User: The target is the bacteriophage HK97-gp10 tail component from Bacillota.

Target sequence: MGRGGRVDLRQLKAFERKLAKLASGDFERFCEAAAKELAARLLGKVIRRTPVDDGTLRRGWTAKTHAEAESGSSKNAKEYAESLGVQKQGNVYELTVINPVEYAQYVEFGHRTRNHQGWKNGLFMMTISADEVEQQAPVILERKLFEMLRESFDGD

Starting minibinder: QFYLVLTLQPDPDTAPEEEREAALRAEMARVREEYERRGPGGVTMERVMRRAARVLARLIPVTPEIRVELVPRADQ

Predicted structure:
């Protein structure tokens, strides 16, 4: 029926062997890569939701310190996410994204106005972005699995 | 000074490794049966890889839960 990408029995058996290795041993690498992929998606979303102002808060999402956020240049969110460590504790894979800018929490969750007469609602940049990524995670993870299988099989 | 912690946690109902391996073998057996039925032109490696990825995605021991938490940095 189909024409392109024909498969023969040797290719199927080779792929089955690679699947067995992935299922039995390489799953930790998938979980680490998945954490970084989800983090990259999260960073992209949260940065776009963060007010620009002087740029400090936005740069904070890809900075390790407040000083770096103030004076540094913008970093690529995907590359920054790839640089983050993934910690395994039992079956939990944890990746931490920090904004070191001291006032980030007030922008996220809200704060009292300067005249102390009212309340300014939070923007929930992190919260909304996390919800979106979590909802998209099944599709993102399936796509990442396909990409990893293709790279492994093609030898790229 | 709050932090966002992205945590990937396994779904409590995630299948054990042996069950995942069995499910993959079963899917590959179905692919092989289709190959024998349709011949080489009826099955592509892209389709095979997509089927495998779909099985793994349903049986991943990590169904990611992304938690936005306020985590004070106590000593670091």
């Amino acid at each position: 029926m189909g024409r392109g990408g024909r498969v023969d029995l040797r290719q199927l058996k080779a792929f089955e062997r690679k699947l067995a290795k992935l299922a039995s041993g390489d799953f930790e690498r998938f979980c680490e890569a998945a954490a970084k992929e989800l983090a990259a998606r999260l960073l992209g979303k949260v940065i776009r939701r963060t007010p620009v102002d002087d740029g400090t808060l936005r740069r904070g999402w890809t900075a390790k310190t407040h000083a770096e956020a103030e004076s540094g240049s913008s970093k690529n969110a995907k590359e920054y996410a790839e640089s983050l460590g993934v910690q395994k504790q039992g079956n939990v894979y944890e990746l931490t994204v920090i904004n070191p800018v001291e006032y980030a929490q007030y922008v996220e969750f809200g704060h009292r106005t300067r005249n102390h007469q009212g309340w300014k609602n939070g923007l929930f940049m992190m919260t909304i972005s996390a919800d979106e990524v979590e909802q998209q995670a099944p599709v993102i993870l399936e796509r990442k699995l396909f990409e990893m299988l293709r790279e492994s099989f093609d030898g790229d | 000074q709050f932090y966002l912690v992205l945590t990937l946690q396994p779904d409590p109902d995630t299948a054990p490794e042996e069950e995942r391996e069995a499910a993959l073998r079963a899917e590959m057996a179905r692919v092989r049966e289709e190959y024998e039925r349709r011949g080489p032109g009826g099955v592509t490696m892209e389709r095979v890889m997509r089927r495998a990825a779909r099985v793994l995605a349903r049986l991943i021991p990590v169904t990611p839960e992304i938690r936005v938490e306020l985590v004070p940095r106590a000593d670091q």

Expert: Every structure and effect here comes from comparing computed models, and none is measured.

User: What does Y3R do to the binder?

Expert: It is predicted to be neutral, so the parent, the best design so far, stays. Tyr3, on the binder's first strand, lies against target Ile98. Arginine keeps that contact and adds Thr96, suggesting the position needs no ring.

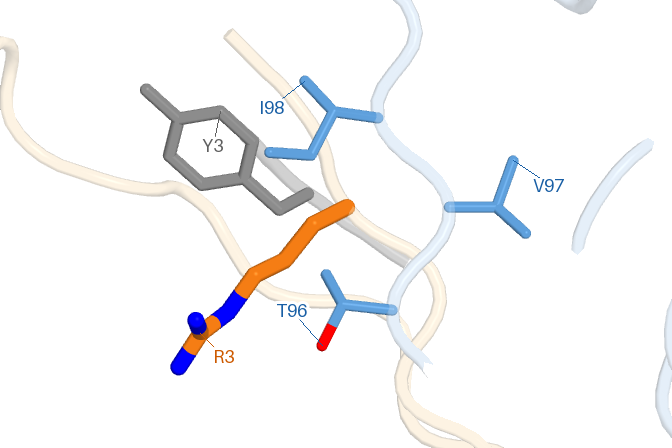
Y3R near target Thr96, Val97 and Ile98, with the old side chain gray, the new one orange and the target blue. Each close-up shows one of several predicted models, with close polar atoms joined by dashes; the text counts only contacts that most of the models share.

User: What about L8A, T44S, A57I and E65Y together?

Expert: This mutant is a poorer predicted binder and is dropped. Binder Ile57 reaches target Phe30 and Leu141, but Ala8 gives up leucine's packing on target Ala35 and Leu38 and its backbone hydrogen bond with Tyr93. Ser44 also loses target Gly5, while Tyr65 hardly engages. The loosened strand may outweigh the gain, though no swap is isolated.

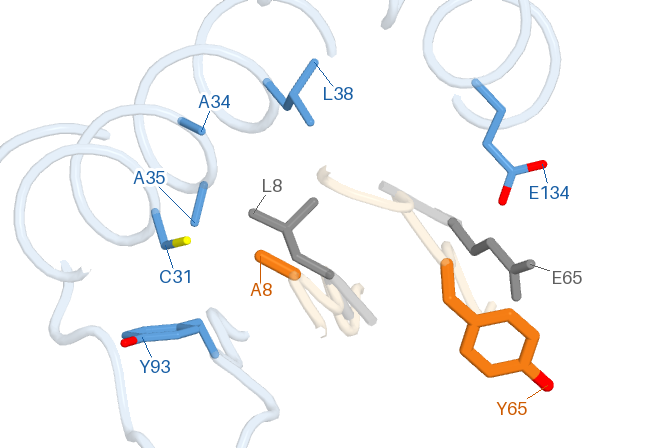
L8A and E65Y with target Ala35, Leu38, Tyr93 and Glu134.

User: And A57L alone?

Expert: It is expected to be a stronger binder and becomes the parent. On the binder's second helix, Ala57 touches only target Glu142. Leucine also reaches Phe30, Leu141 and Leu145, probably filling hydrophobic space that a methyl group leaves open.

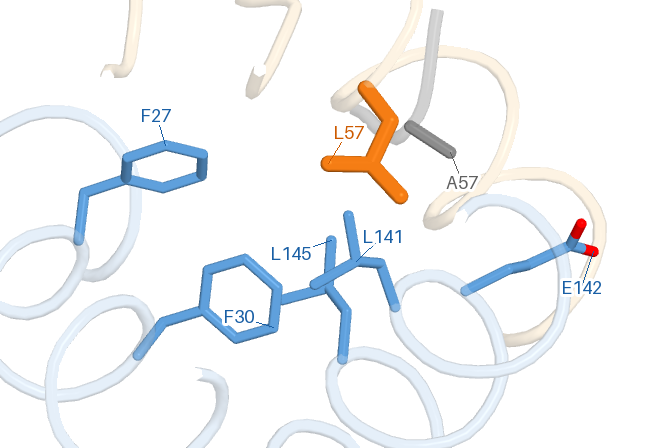
A57L among target Phe30, Leu141, Glu142 and Leu145.

User: How do E36P and L56K fare?

Expert: The pair is predicted to be strongly deleterious and is discarded. In the parent, Glu36 makes no lasting target contact and Leu56 rests on target Leu145. The mutant cannot be placed reliably, so its contacts are unknown. Proline could disrupt the first helix, and lysine could bring charge into a greasy patch.

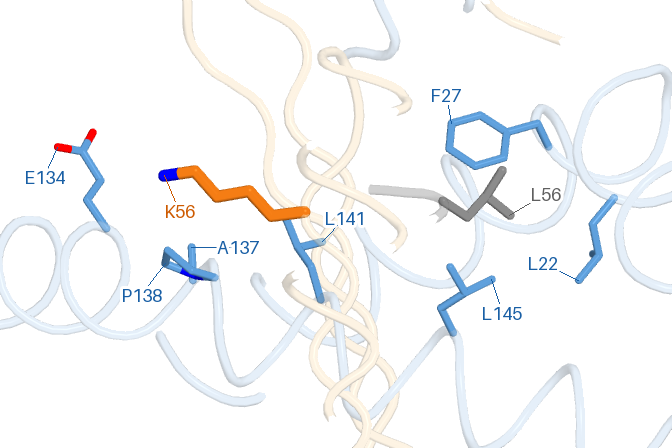
L56K, overlaid on the parent's pose, near target Phe27, Leu141 and Leu145.

User: What happens with Y3F and L6Y?

Expert: A weaker binder is expected, so the parent stays. Binder Phe3 touches the same residues as tyrosine. Binder Tyr6 trades target Ala35 for Ala39, Leu42 and Leu95, and hydrogen-bonds to the Leu38 backbone. Those gains don't explain the decline, though neighboring strand residues lose some packing.

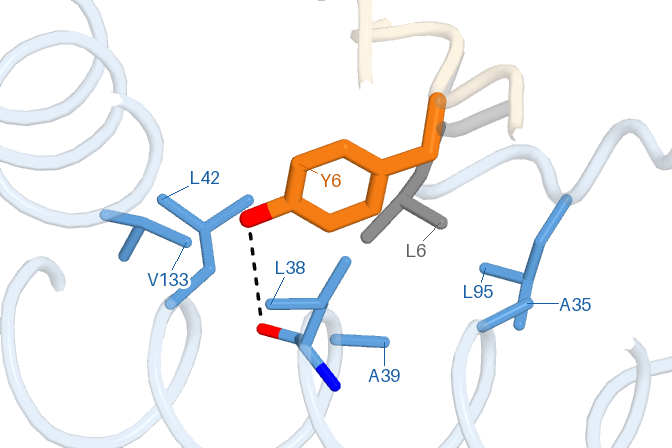
L6Y beside target Leu38, Ala39, Leu42 and Leu95.

User: What does M49Q do?

Expert: It makes a much poorer predicted binder and is not kept. Met49, on the second helix, sits among target Phe15, Phe146, Arg150 and Phe153. Glutamine loses Phe153, and in this parent its polar amide probably suits the aromatic cluster less well than methionine's flexible, nonpolar chain.

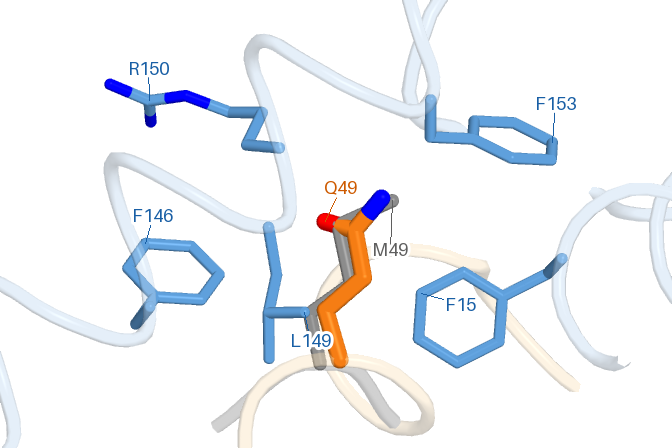
M49Q among target Phe15, Phe146, Arg150 and Phe153.

User: And Y35G?

Expert: The swap is predicted to be deleterious and is dropped. Binder Tyr35 only grazes target Asp8 here, and glycine makes no stable contact. So small a loss explains little; glycine may instead destabilize the first helix.

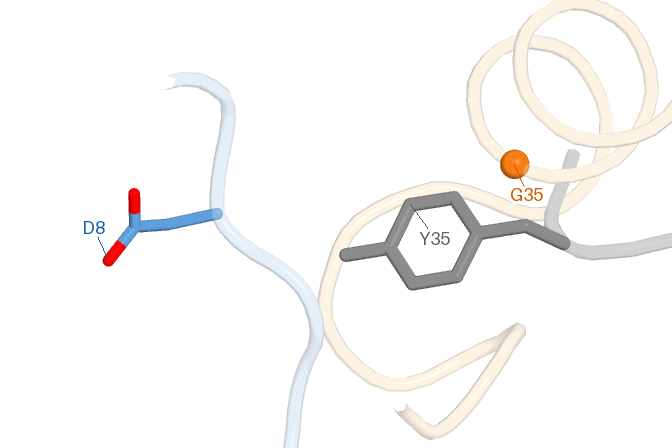
Y35G near target Asp8.

User: How about E46Q, R54S, L56I and E65H?

Expert: Together they are predicted to be neutral, leaving the parent unchanged. Binder Gln46 keeps target Phe146, Ile56 keeps target Leu145 and adds Phe27, and His65 remains peripheral. Binder Ser54 replaces a salt bridge to target Glu142 with a hydrogen bond, so that charge pair seems dispensable in this combination.

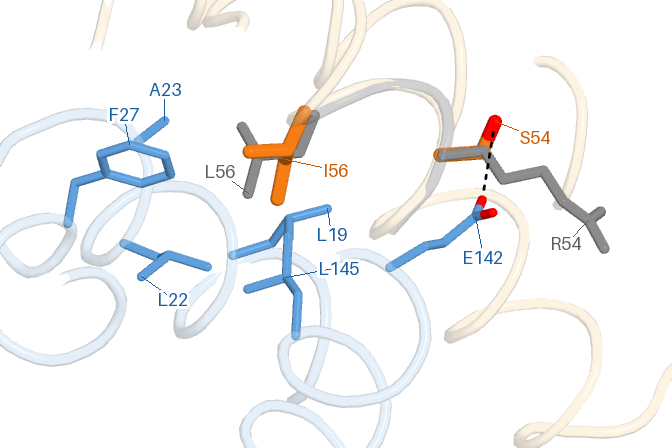
L56I and R54S with target Phe27, Glu142 and Leu145.

User: What of L6F, M45Q, V48L and R50E?

Expert: This mutant is expected to be a far weaker binder and is discarded. Binder Phe6 loses its backbone pairing with target Leu95, Gln45 loses target Phe15, and Glu50 nearly lets go of target Phe146, although Leu48 adds target Leu12. Disturbing strand and helix at once may be the cause, but the blame cannot be apportioned.

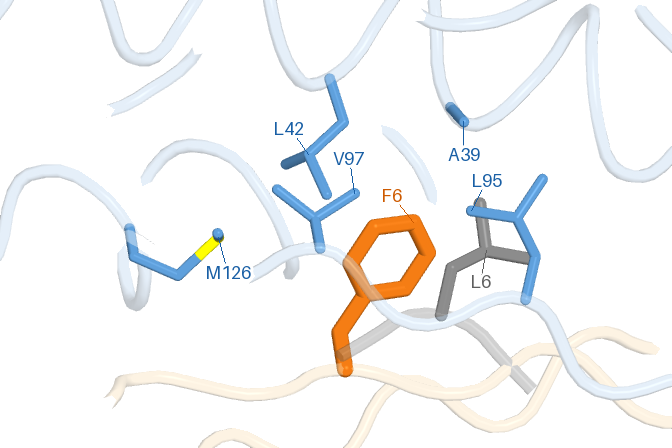
L6F near target Ala39, Leu42 and Leu95, with the parent overlaid on the mutant's pose.

User: What do P10L and T14I do?

Expert: They give a better predicted binder, which becomes the parent. Unlike proline, binder Leu10 has a backbone NH to donate. It pairs with target Tyr93 and packs against Ala34 and Ala35, having left Cys31. In the following loop, Ile14 reaches target Phe27, where threonine had no lasting partner.

The strand pairing slides by two residues, so binder Leu4 replaces Phe2 opposite target Asn99. Either swap could contribute to the gain.

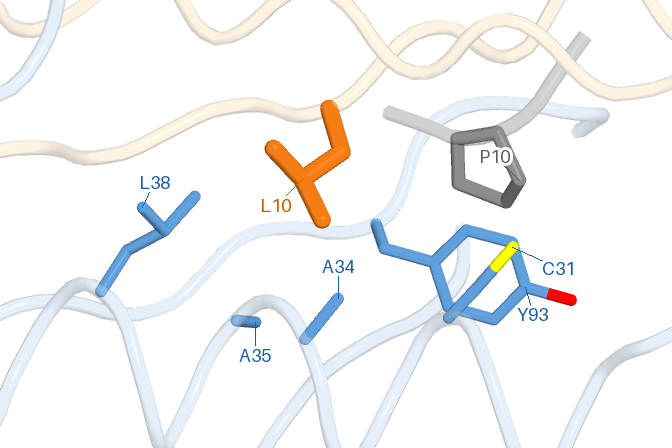
P10L near target Ala34, Ala35 and Tyr93, with the parent overlaid on the mutant's pose.

User: And M49Q with P64I?

Expert: The combination is predicted to be deleterious and is not kept. Binder Gln49 again loses target Phe153. On the second strand, Ile64 keeps target Leu38 and Ala137 and exchanges Glu134 for Leu141. The methionine's removal is a plausible cause, given its effect alone.

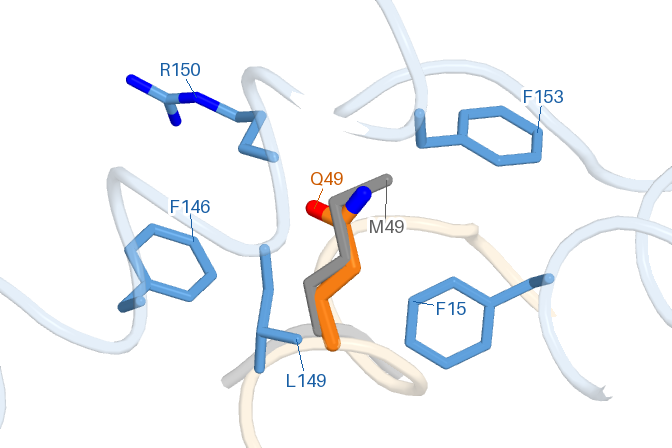
M49Q beside target Phe15, Phe146 and Phe153.

User: What about I66A?

Expert: It is predicted to be neutral, and the parent stays. Binder Ala66 gives up target Ala130 and Val133 but retains the backbone hydrogen bond to Glu134. Side-chain bulk here apparently adds little.

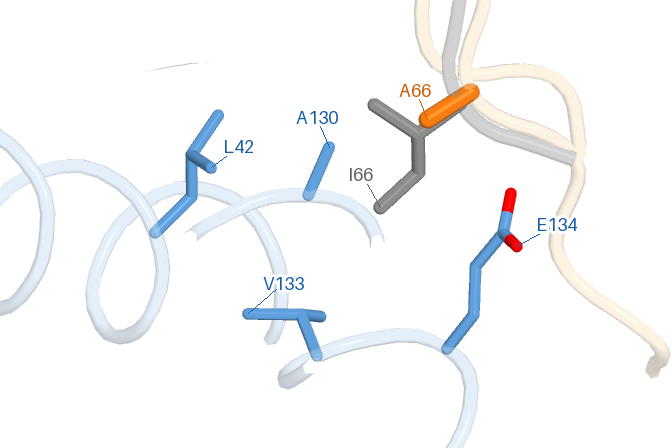
I66A near target Ala130, Val133 and Glu134.

User: And Y35F with I66N?

Expert: Neither a stronger nor a weaker binder is expected, so neither swap is kept. Binder Phe35 holds tyrosine's contacts with target Asp8, Leu9 and Leu12 and adds Val7, suggesting the hydroxyl is optional. Binder Asn66 loses target Val133 and Glu134 but hydrogen-bonds to the Ala130 backbone.

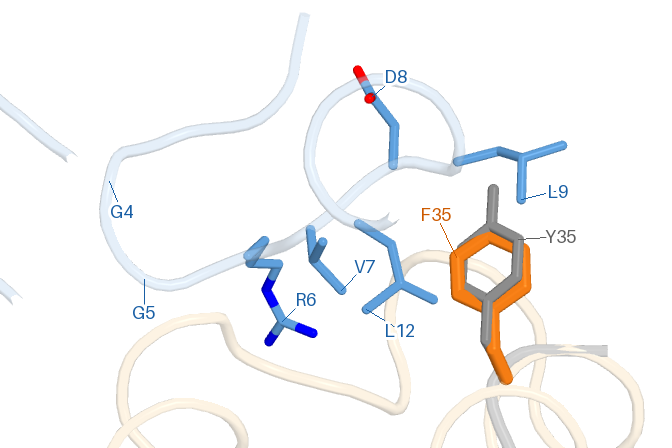
Y35F against target Val7, Asp8, Leu9 and Leu12.

User: How do M28E, R50E, E65D and L70P fare?

Expert: The result is a poorer predicted binder, and it is dropped. On the first helix, Glu28 loses methionine's packing on target Phe15 and Leu19 and sits near the like-charged Glu16. Binder Asp65 similarly approaches target Glu134, while Glu50 and Pro70 keep their predecessors' contacts. Repulsion and lost hydrophobic packing are the likely costs.

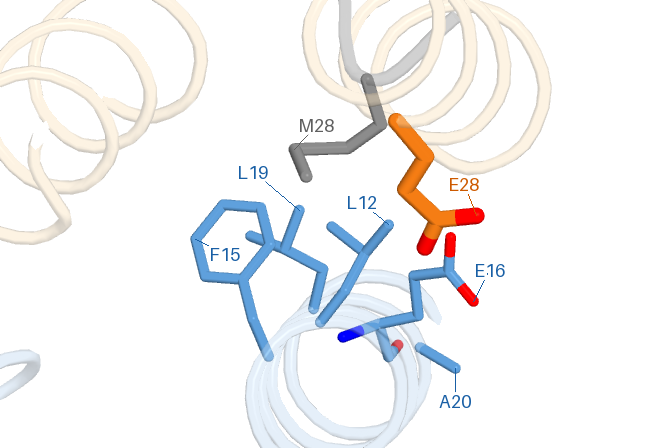
M28E near target Phe15, Glu16 and Leu19.

User: What happens with Q9R, I14T, L57A and I60Y?

Expert: They are predicted to be deleterious, so the parent stays. Binder Arg9 loses a hydrogen bond to target Glu94, Thr14 only brushes target Phe27, and Ala57 loses target Leu141. Binder Tyr60 trades target Phe30 for a hydrogen bond to the Ala23 backbone. Two swaps undo earlier changes, and thinner hydrophobic packing probably matters.

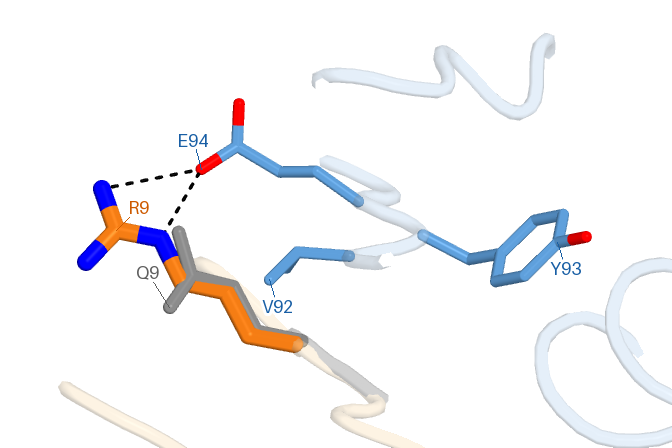
Q9R beside target Val92, Tyr93 and Glu94.

User: What does L6Y do alone in this parent?

Expert: Here it is predicted to be neutral and is not adopted. Since the strand slid, binder residue 6 pairs with target Val97 rather than Leu95. Tyrosine keeps that pairing and target Met126, exchanging Leu42 for Trp61. This site seems to have room for a ring.

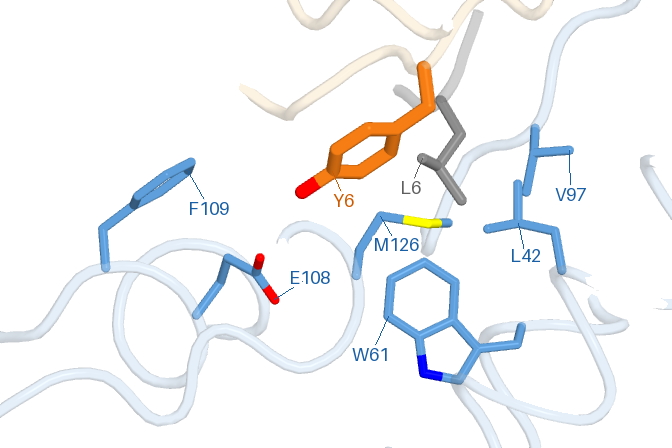
L6Y among target Leu42, Trp61, Val97 and Met126.

User: How about T7Y, L8F, I14W and R50W?

Expert: The mutant is expected to be a weaker binder and is dropped. Binder Tyr7 keeps target Glu94 and Thr96, while Phe8 leaves target Ala35 for Ala39, Leu42 and Leu95. Binder Trp14 spreads onto target Asp26 and Cys31, and Trp50 onto target Glu142 and Arg143. The added contacts don't explain the outcome; the bulky rings may fit awkwardly.

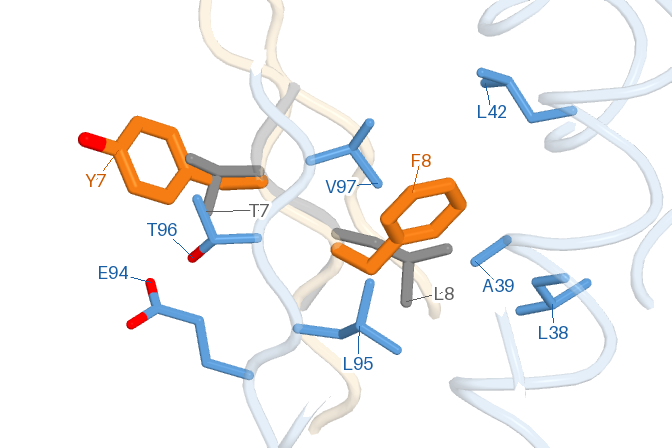
L8F and T7Y near target Leu38, Leu42, Glu94, Leu95 and Thr96.

User: And L8A, P12L, M49Q and P64I?

Expert: This set is predicted to be beneficial and becomes the parent. The pose shifts and the strand slides two more residues. Binder Leu12 gains backbone pairing with target Tyr93 and packs on Cys31 and Ala35. Binder Ala8 now pairs with target Val97 and touches Met126, leaving its old site to binder Leu10. Binder Ile64 moves to target Ala130, Val133 and Glu134, while Gln49 still lacks target Phe153.

M49Q and P64I without the other two gave a poorer prediction in the same parent, so the difference lies with L8A, P12L or both. Removing another proline plausibly extends the pairing.

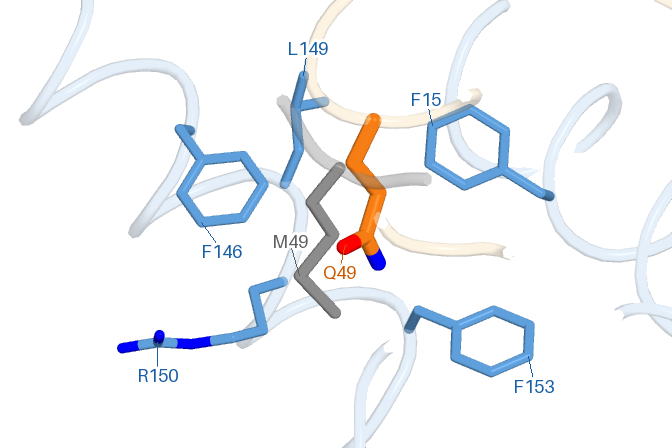
M49Q with target Phe15, Phe146, Arg150 and Phe153.

User: What about A8S, Q9R, I60L and I66F?

Expert: They yield a poorer predicted binder and are not kept. Binder Ser8 preserves alanine's contacts, and Arg9 gains a salt bridge to target Glu94. However, binder Leu60 loses target Phe27 and Leu145 while gaining Cys31, and Phe66 trades target Met126 for Phe109. The new charge pair may not offset the disturbed packing.

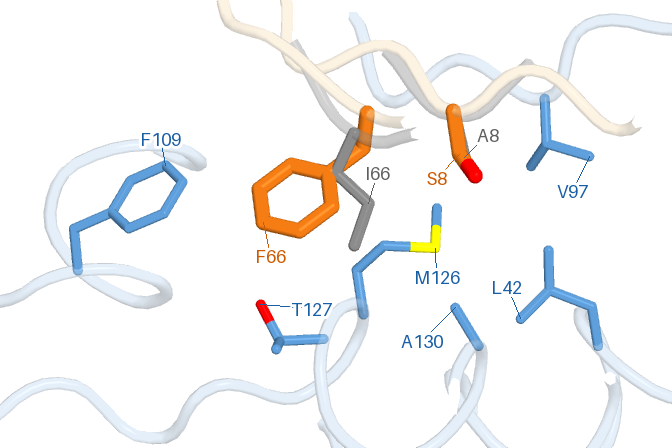
A8S and I66F near target Val97, Phe109, Met126 and Thr127.

User: Which design is best overall, and what does this target want?

Expert: The best carries L8A, P10L, P12L, T14I, M49Q, A57L and P64I. It is expected to be a much stronger binder than the start, with a confidently modelled interface.

Final sequence: QFYLVLTAQLDLDIAPEEEREAALRAEMARVREEYERRGPGGVTMERVQRRAARVLLRLIPVTIEIRVELVPRADQ

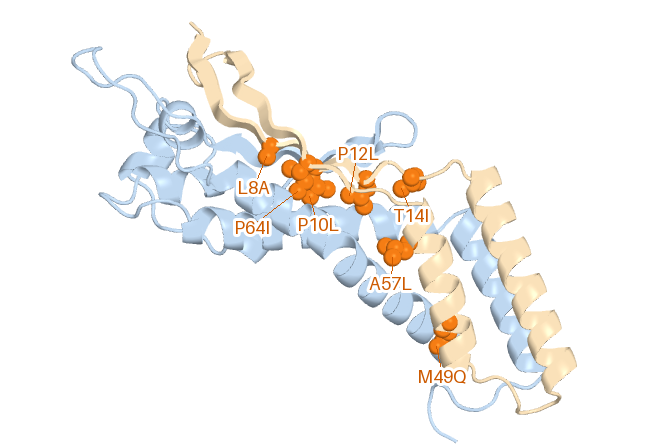
The final complex, with the target pale blue, the binder pale orange and side chains that differ from the start as orange spheres.

The predictions favor a long binder strand whose residues 6, 8, 10, 12 and 14 pair with target Asn99, Val97, Leu95, Tyr93 and Asn91. Their side chains are nonpolar, with leucines at 10 and 12 against target Ala35 and isoleucine at 14 against Phe27. Alanine suffices at 8 in this alignment.

They also favor hydrophobic helix faces: binder Met28, Met45 and Val48 around target Phe15, and an aromatic residue at 35 by target Leu9 and Leu12. Binder Leu56, Leu57 and Ile60 cover target Phe27, Phe30, Leu141 and Leu145, with Leu57 the one predicted gain traced to a single swap. Although the best design has Gln49, the only isolated comparison favors methionine there. Binder positions 3 and 66 tolerated substitutions in earlier poses.

The predictions argue against proline in the pairing strand, glycine at 35 and, less certainly because those swaps came in groups, proline in the first helix, charges on hydrophobic patches, acids beside target Glu16 or Glu134, and several bulky rings added at once.